# Mutating a minibinder against a nitrate ABC transporter ATPase

The target was a nitrate ABC transporter ATPase from the Terrabacteria group.

Target sequence: MSNIKVEKVFKRFVRRGQMTDALRDVNLEFKQGTFVSLIGPSGCGKSTLLRIIGGLMEASEGMISVGGQTPQQAQAAKQFGFVPQAPALFPWRTVLENMNLPFEVNRKAGINLSDREDPVELLQSVGLGDFIHAYAKELSGGMQQRVGIARAFGSGAPILLMDEPFSALDEITREMISYQLLNIWETHQKTVIFVTHSLREAVLLSDKVVVMSSRPGRISQVIDIDLPRPRTPDIEDSDEFHHYVSLIRGQLRERWG

Starting binder: MPLTEEQAEKLMEGAIEIANIDKSEAKPSSTWKSLKKRLVEFSKKGDIEALKKVEKELIEFVQ

Folding the sequences together gives this model.
């Protein structure tokens, strides 16, 4: 698995002669095997930064190293697993068949189905052991998103990129899926970059929280979350948890003004 | 189960994201439009074998 280093990254968009500064002088490091959240106001460039790291968009200036490779080289080597905001489950496939999709779309890159982790065990770790033969229409939105998460963890990619994966879900479902994500992450410990607007999610899930400011997108603060692992529901009642939430909220409000 | 044009588009986009490829030139292509139209058509008919053929073509297209 690989460290990710972002050095002096700028991103500008030009459309019909008008330039927009999306990112300005971004410097970050993501340590291998850690869970890092990006949080900030709408339009602050969180998704842009995620896509540049993932090799899906080029920076205007600066450099990104993914274990000594460029993002494009790492992308070609299939080092990234993406968790879409919409689960992308094919309705005519069972849950189990949907788990195979990453291997099917990446077969030419040498990613073989025979080398995969056991998809039944992956589905069990997100609480879907009884639904492996079900179809998407038999699943709630939260259950469908859990399939997408399990599929990404089972893809063989060491780095997972998640762009607001819980945004369409109600609050109770978001609480439940957060603990299922922690469960599967604890046994796989992949590098995760998680874009969210939820303070609770950022603190609960992450080893580090990166606070970004907007217009242009900049790194405002990097906060180490020193809460014990595994994270259980009782941690949300702790003074330490609430301290981190308050700290991050303060940073966001300071930058809004 | 019938798919709207929007739902078919989202499935196809999901396949590209899972394949982790640059999709900037894929979407305006005649192949992309054909795959989407056929997903919508065959899903309305409930034609699972036709849907599996379109799916196979989509998987090959994103490789």
């Amino acid at each position: 698995m690989s460290n990710i280093k972002v050095e002096k990254v700028f991103k500008r968009f030009v459309r019909r002669g008008q330039m927009t500064d999306a990112l300005r002088d971004v410097n970050l490091e993501f340590k291998q095997g850690t869970f890092v959240s990006l949080i900030g106001p709408s339009g602050c460039g969180k998704s842009t930064l995620l896509r540049i790291i993932g090799g899906l968009m080029e920076a205007s200036e600066g450099m990104i190293s993914v274990g000594g490779q460029t993002p494009q080289q790492a992308q070609a080597a299939k080092q990234f697993g993406f968790v879409p905001q919409a689960p992308a489950l094919f309705p005519w496939r069972t849950v189990l068949e949907n788990m195979n999709l990453p291997f099917e779309v990446n077969r030419k890159a040498g990613i073989n189905l025979s080398d995969r982790e056991d998809p039944v065990e992956l589905l069990q770790s997100v609480g879907l052991g009884d639904f492996i033969h079900a179809y998407a229409k038999e699943l709630s939105g939260g259950m469908q998103q859990r399939v997408g998460i399990a599929r990404a963890f089972g893809s063989g990619a060491p780095i997972l990129l998640m762009d607001e994966p819980f945004s369409a879900l109600d609050e109770i479902t978001r609480e439940m899926i957060s603990y299922q994500l922690l469960n599967i992450w604890e046994t796989h410990q992949k590098t995760v970059i998680f874009v969210t607007h939820s303070l609770r999610e950022a603190v609960l899930l992450s080893d580090k929280v990166v606070v970004m400011s907007s217009r242009p997108g900049r790194i405002s603060q990097v906060i180490d979350i020193d809460l014990p692992r595994p994270r259980t529901p009782d941690i949300e009642d702790s003074d330490e948890f609430h301290h981190y939430v308050s700290l991050i909220r303060g940073q966001l409000r300071e930058r809004w003004g | 189960m019938p798919l709207t044009e929007e739902q078919a588009e989202k499935l196809m986009e999901g396949a590209i994201e899972i394949a982790n490829i640059d999709k900037s030139e894929a979407k305006p292509s005649s192949t992309w439009k054909s795959l989407k139209k056929r997903l919508v058509e065959f899903s309305k008919k409930g034609d699972i074998e036709a849907l599996k053929k379109v799916e196979k073509e989509l998987i090959e297209f994103v490789q």

All structures and effects on binding were computed predictions, not measurements.

## 1. E55D/I59V

In the starting binder, the first template, E55 contacted target F90, W92 and R93, while I59 touched target L101, E104 and V105. With E55D/I59V built in, the target was predicted to find the binder a tighter partner. D55 kept the hydrogen bond to W92 and salt bridge to R93, while V59 lost L101. Shorter side chains may have seated their helix better. This variant became the template.

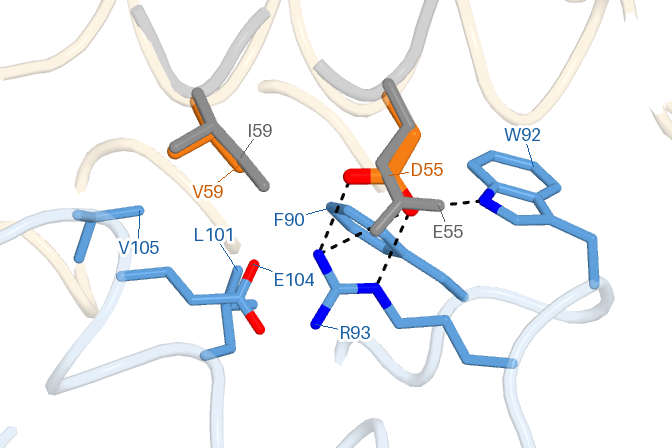
E55D/I59V (old side chains gray, new orange) beside target F90, W92, R93 and V105 (blue). In every panel, a dashed line is a polar contact in that particular model; the text follows the consensus of the predictions, so the two can differ.

## 2. N20L/L39Y

Binder loop residue N20 hydrogen-bonded to target G54 and Q75, and L39, in helix 3, touched target W92. In a word, the prediction was worse, and by far. L20 gained hydrophobic contacts but lost the G54 bond, while Y39 still met W92. Lost polarity or added bulk could have been responsible.

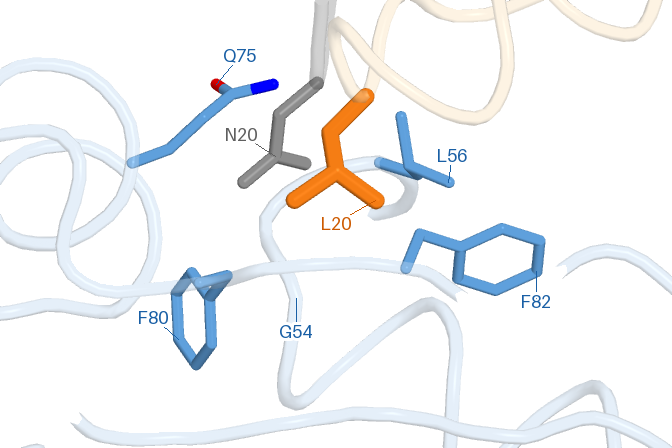
N20L beside target G54, L56, Q75, F80 and F82.

## 3. G14V/A15V

In binder helix 1, G14 grazed target A88 and A15 rested on target F90. The predictions suggested that G14V/A15V left the binder about as potent as the template. The valines packed against those same residues, but binder N20 lost its hydrogen bonds, perhaps cancelling any gain.

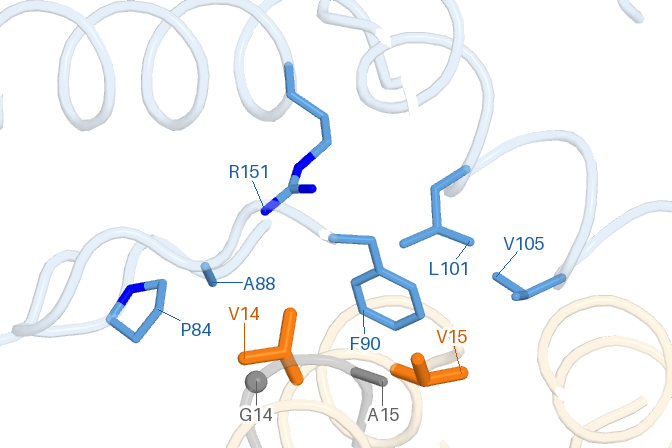
G14V/A15V beside target A88 and F90.

## 4. E17I/A19H

Further along helix 1, E17 contacted target R51 and F82, and A19 met target K78 and V105. The binder was altered by E17I/A19H, and its modelled grip loosened. I17 traded the R51 salt bridge for target L56. H19 reached target L101 and P102 while binder I18 lost both, suggesting that histidine displaced its neighbor.

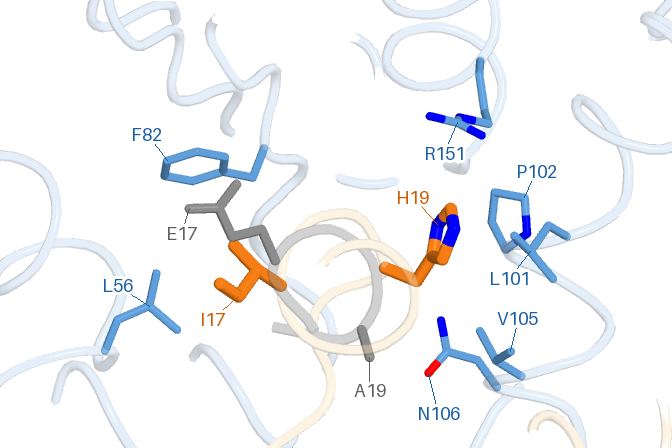
E17I/A19H beside target L56, F82, L101 and P102.

## 5. D55M/V62K

In binder helix 4, D55 bonded to target W92 and R93, and V62 touched target V105. Given D55M/V62K, the target was expected to find the binder a far looser partner. No reliable pose emerged. Methionine could not replace the salt bridge, and lysine probably suited the nonpolar V105 poorly.

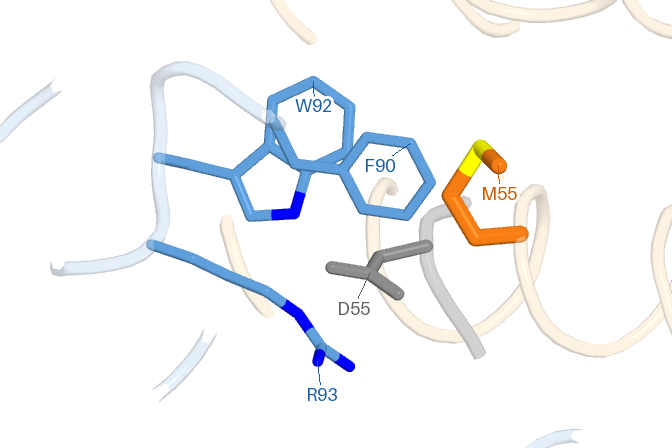
D55M with target F90, W92 and R93.

## 6. I21V/V59I

Binder loop residue I21 skimmed target L56 and Q75, while V59 lay against target E104 and V105. The computed verdict, in a word, was neutral. Contacts hardly changed. Restoring I59 at no evident cost hinted that E55D mattered more in trial 1, although neither mutation was tested alone.

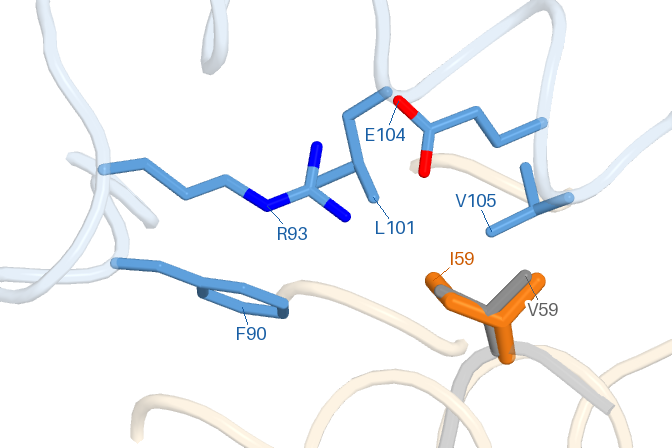
V59I beside target L101, E104 and V105.

## 7. L3F/E60M

The binder's loop residue L3 brushed target P91 and W92, and E60, in helix 4, formed salt bridges with target R107 and K108. L3F/E60M was predicted to render the binder less potent at binding. F3 packed against P91 and W92, but M60 made no lasting contact. The lost charge pairing probably outweighed the new packing.

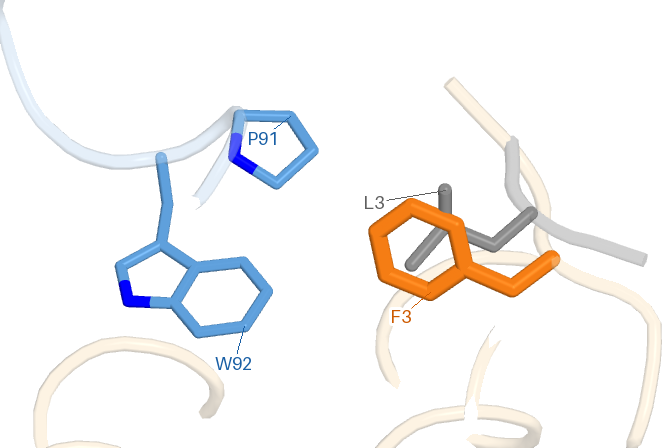
L3F beside target P91 and W92.

## 8. I18R/D55L

Binder I18, in helix 1, nestled against target L101, P102 and R151, while D55 bonded to target W92 and R93. After I18R/D55L, the computed grip was greatly loosened. The binder could not be placed with confidence. Plausibly, arginine was repelled by R151, and leucine forfeited the aspartate's polar bonds.

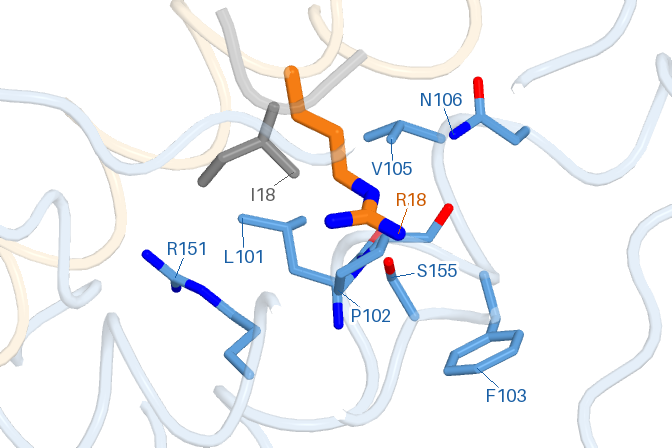
I18R laid onto the template's pose, near target L101, P102 and R151.

## 9. L11F/Q63D

Binder L11, in helix 1, touched target A88, P91 and W92, and the terminal Q63 hydrogen-bonded to target E104's backbone. With L11F/Q63D introduced, the target had a much looser predicted partner. D63 gained a salt bridge to target R107, while F11 shifted onto target L89, F90 and P91. The ring may have fitted poorly, but the contacts did not settle the cause.

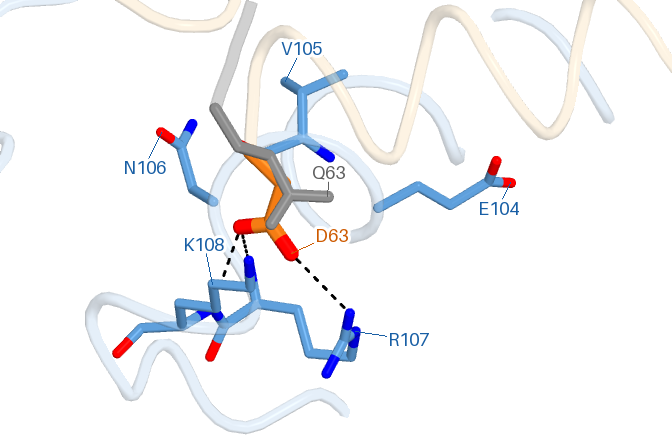
Q63D beside target E104, R107 and K108.

## 10. E17L/I21R

Binder E17 paired with target R51 and touched F82, while binder I21 hardly reached target L56 and Q75. One word summed up the prediction: better. L17 packed against target L56, F82 and P84, and R21 stayed peripheral. Covering this hydrophobic patch may have outweighed the salt bridge, though neither mutation was isolated. Trial 4's isoleucine had missed P84 and come with A19H. The E17L/I21R variant became the template.

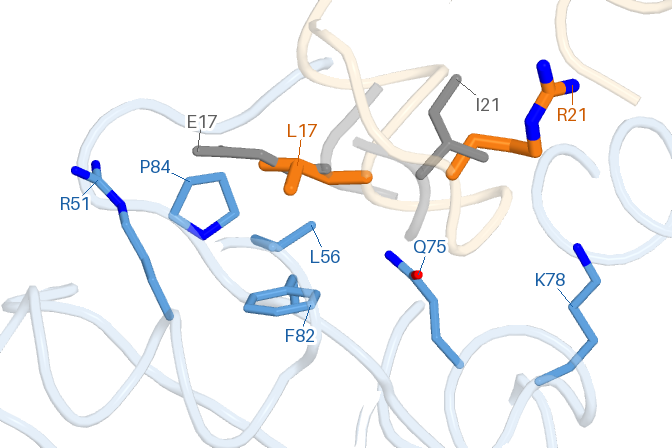
E17L/I21R beside target R51, L56, Q75, F82 and P84.

## 11. A15V/Q63N

Binder A15 touched target F90, and Q63 bonded to the backbone of target E104 and K108. As modelled, A15V/Q63N left binding about equally potent. V15 kept F90, and N63 bonded to target E104 and R107, apparently an even exchange.

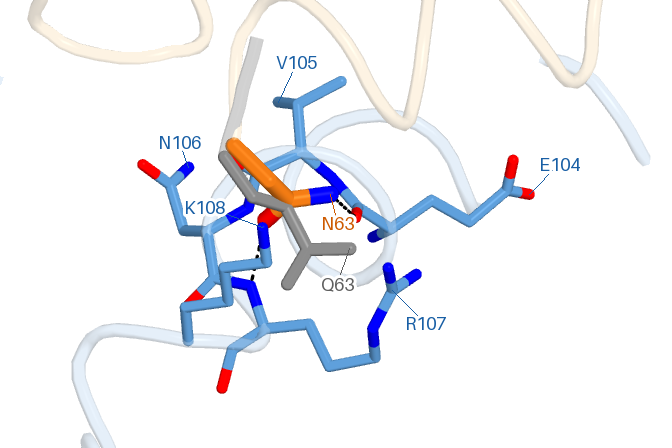
Q63N beside target E104, R107 and K108.

## 12. L11V/Q63Y

Binder L11 spanned target A88, F90, P91 and W92, while Q63 bonded to the target's backbone. The binder received L11V/Q63Y, and its predicted hold slackened sharply. V11 lost A88, Y63 made no hydrogen bonds, and binder E60 lost target K108. Any of these losses could have contributed.

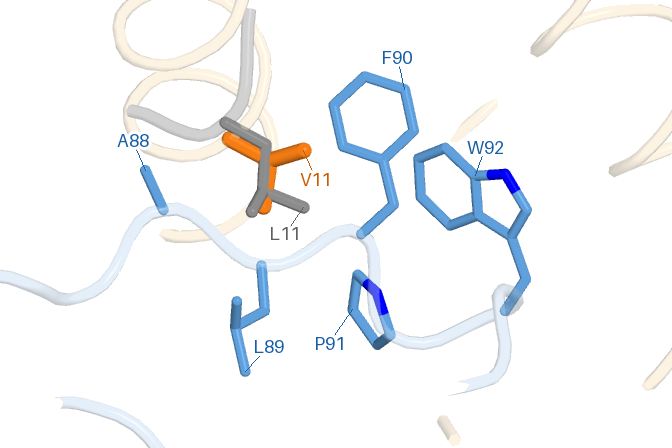
L11V beside target A88, F90, P91 and W92.

## 13. N20G/Q63N

Binder N20 contacted target Q75, K78 and F80, and Q63 met target E104, V105 and K108. With N20G/Q63N in place, the target was predicted to find an essentially unchanged partner. G20 bonded to Q75 through its backbone, and N63 to the backbone of target R107 and K108. The side chain of N20 thus seemed dispensable.

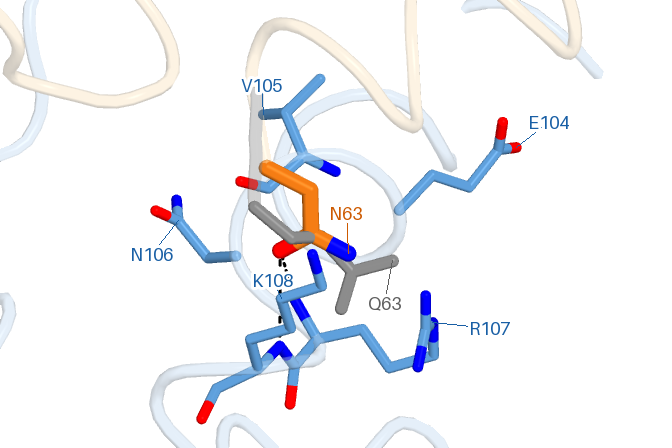
Q63N with target V105, R107 and K108.

## 14. L51Y/D55V

In binder helix 4, L51 leaned on target W92, and D55 bonded to target W92 and R93. The computed result, in brief, was far worse. Y51 reached target P91 as well as W92, but V55 touched only target F90. Extra aromatic packing seemingly could not replace the polar bonds.

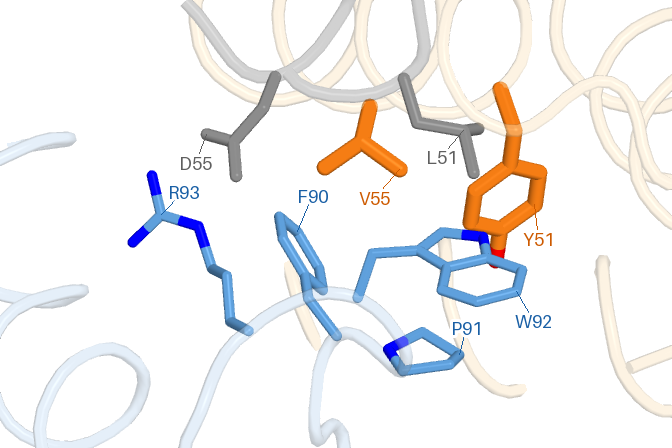
L51Y/D55V beside target F90, P91, W92 and R93.

## 15. R21D/L39F

Binder R21 lay at the fringe of target L56, Q75 and K78, while L39 touched target W92. R21D/L39F was expected to render binding far less potent. D21 stayed peripheral, and F39 added target F90 as binder L11 lost W92. As in trial 2, a ring here may have crowded the interface, though the charge reversal could also have mattered.

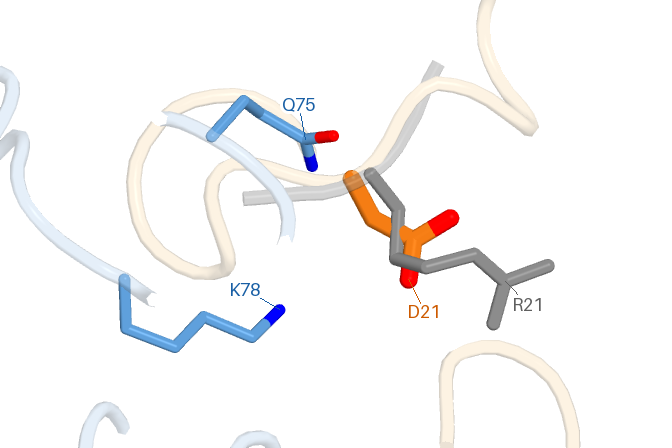
R21D beside target Q75 and K78.

## 16. D55V/V59I

Binder D55 bonded to target W92 and R93, and V59 touched target E104 and V105. Altering the binder by D55V/V59I loosened its modelled grip. V55 kept its packing but lost both bonds, while I59 added target L101. Since V59I had appeared harmless in trial 6, D55V was the likelier cause.

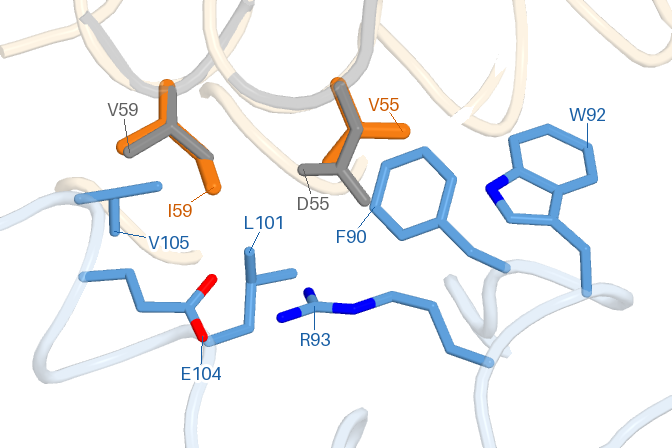
D55V/V59I beside target W92, R93, L101 and V105.

## 17. A15I/V62Y

Binder A15 sat against target F90, and V62 against target V105. With A15I/V62Y engineered in, the target was predicted to find a far looser partner. I15 reached target L101 and Y62 kept V105, but binder L11 and L58 lost target P91 and F90, respectively. The added bulk may have disturbed neighboring packing.

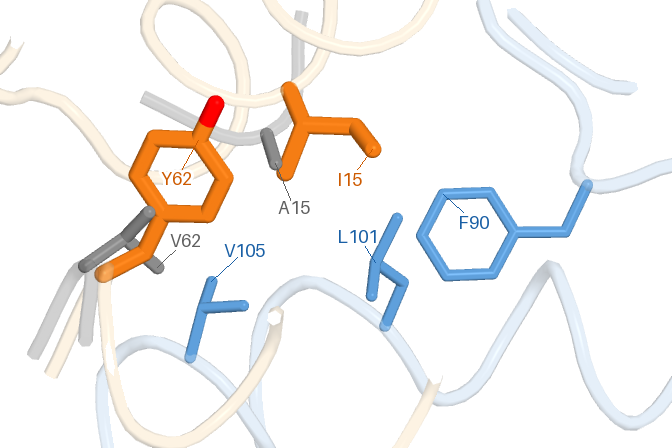
A15I/V62Y beside target F90, L101 and V105.

## 18. I18D/A19L

Binder I18 packed against target L101 and P102, and A19 against target V105. The word for this prediction was worse, by a wide margin. D18 paired with target R151, L19 took over L101 and P102, and the pose shifted, with binder E60 losing both salt bridges. One new charge pair apparently could not repay that disruption.

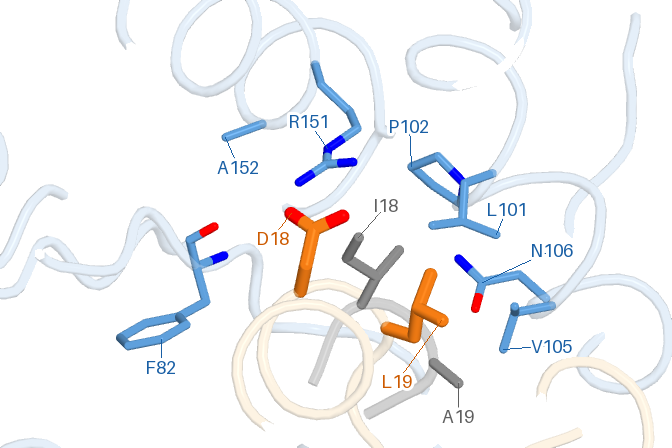
I18D/A19L beside target L101, P102, V105 and R151.

## The final design and what the target favored

The best design combined trials 1 and 10 as E17L/I21R/E55D/I59V. It was predicted to bind far better than the starting binder, with a confidently modelled interface.

Final sequence: MPLTEEQAEKLMEGAILIANRDKSEAKPSSTWKSLKKRLVEFSKKGDIEALKKVDKELVEFVQ

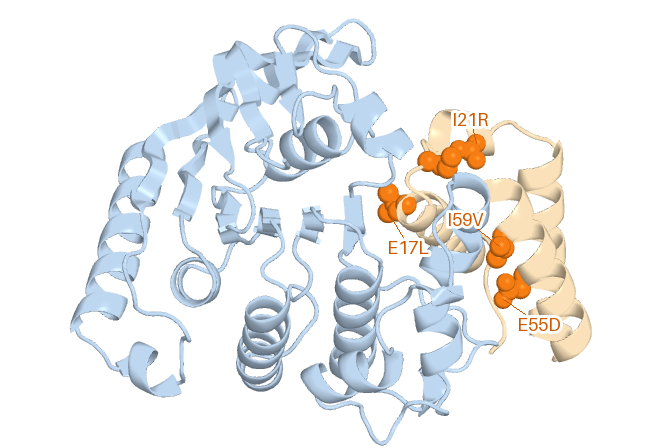
The final complex, with the target pale blue, the binder pale orange and the mutated side chains as orange spheres.

Because mutations came in pairs, preferences at single positions remained inferences. The predictions favored aliphatic binder residues on the target's hydrophobic patches: L11, L39, L51 and L58 around target F90 and W92, L17 on target F82, and I18, V59 and V62 along target L101, P102 and V105. They also favored acids, with binder D55 facing target W92 and R93, and binder E60 facing target R107 and K108.

Binder position 15 accepted alanine or valine, position 20 asparagine or glycine, and position 63 either amide. The predictions argued against nonpolar replacements for those two acids, charge at 18 or 62, larger residues at 19, shortening L11, and aromatic rings at 11, 39, 51, 62 or 63.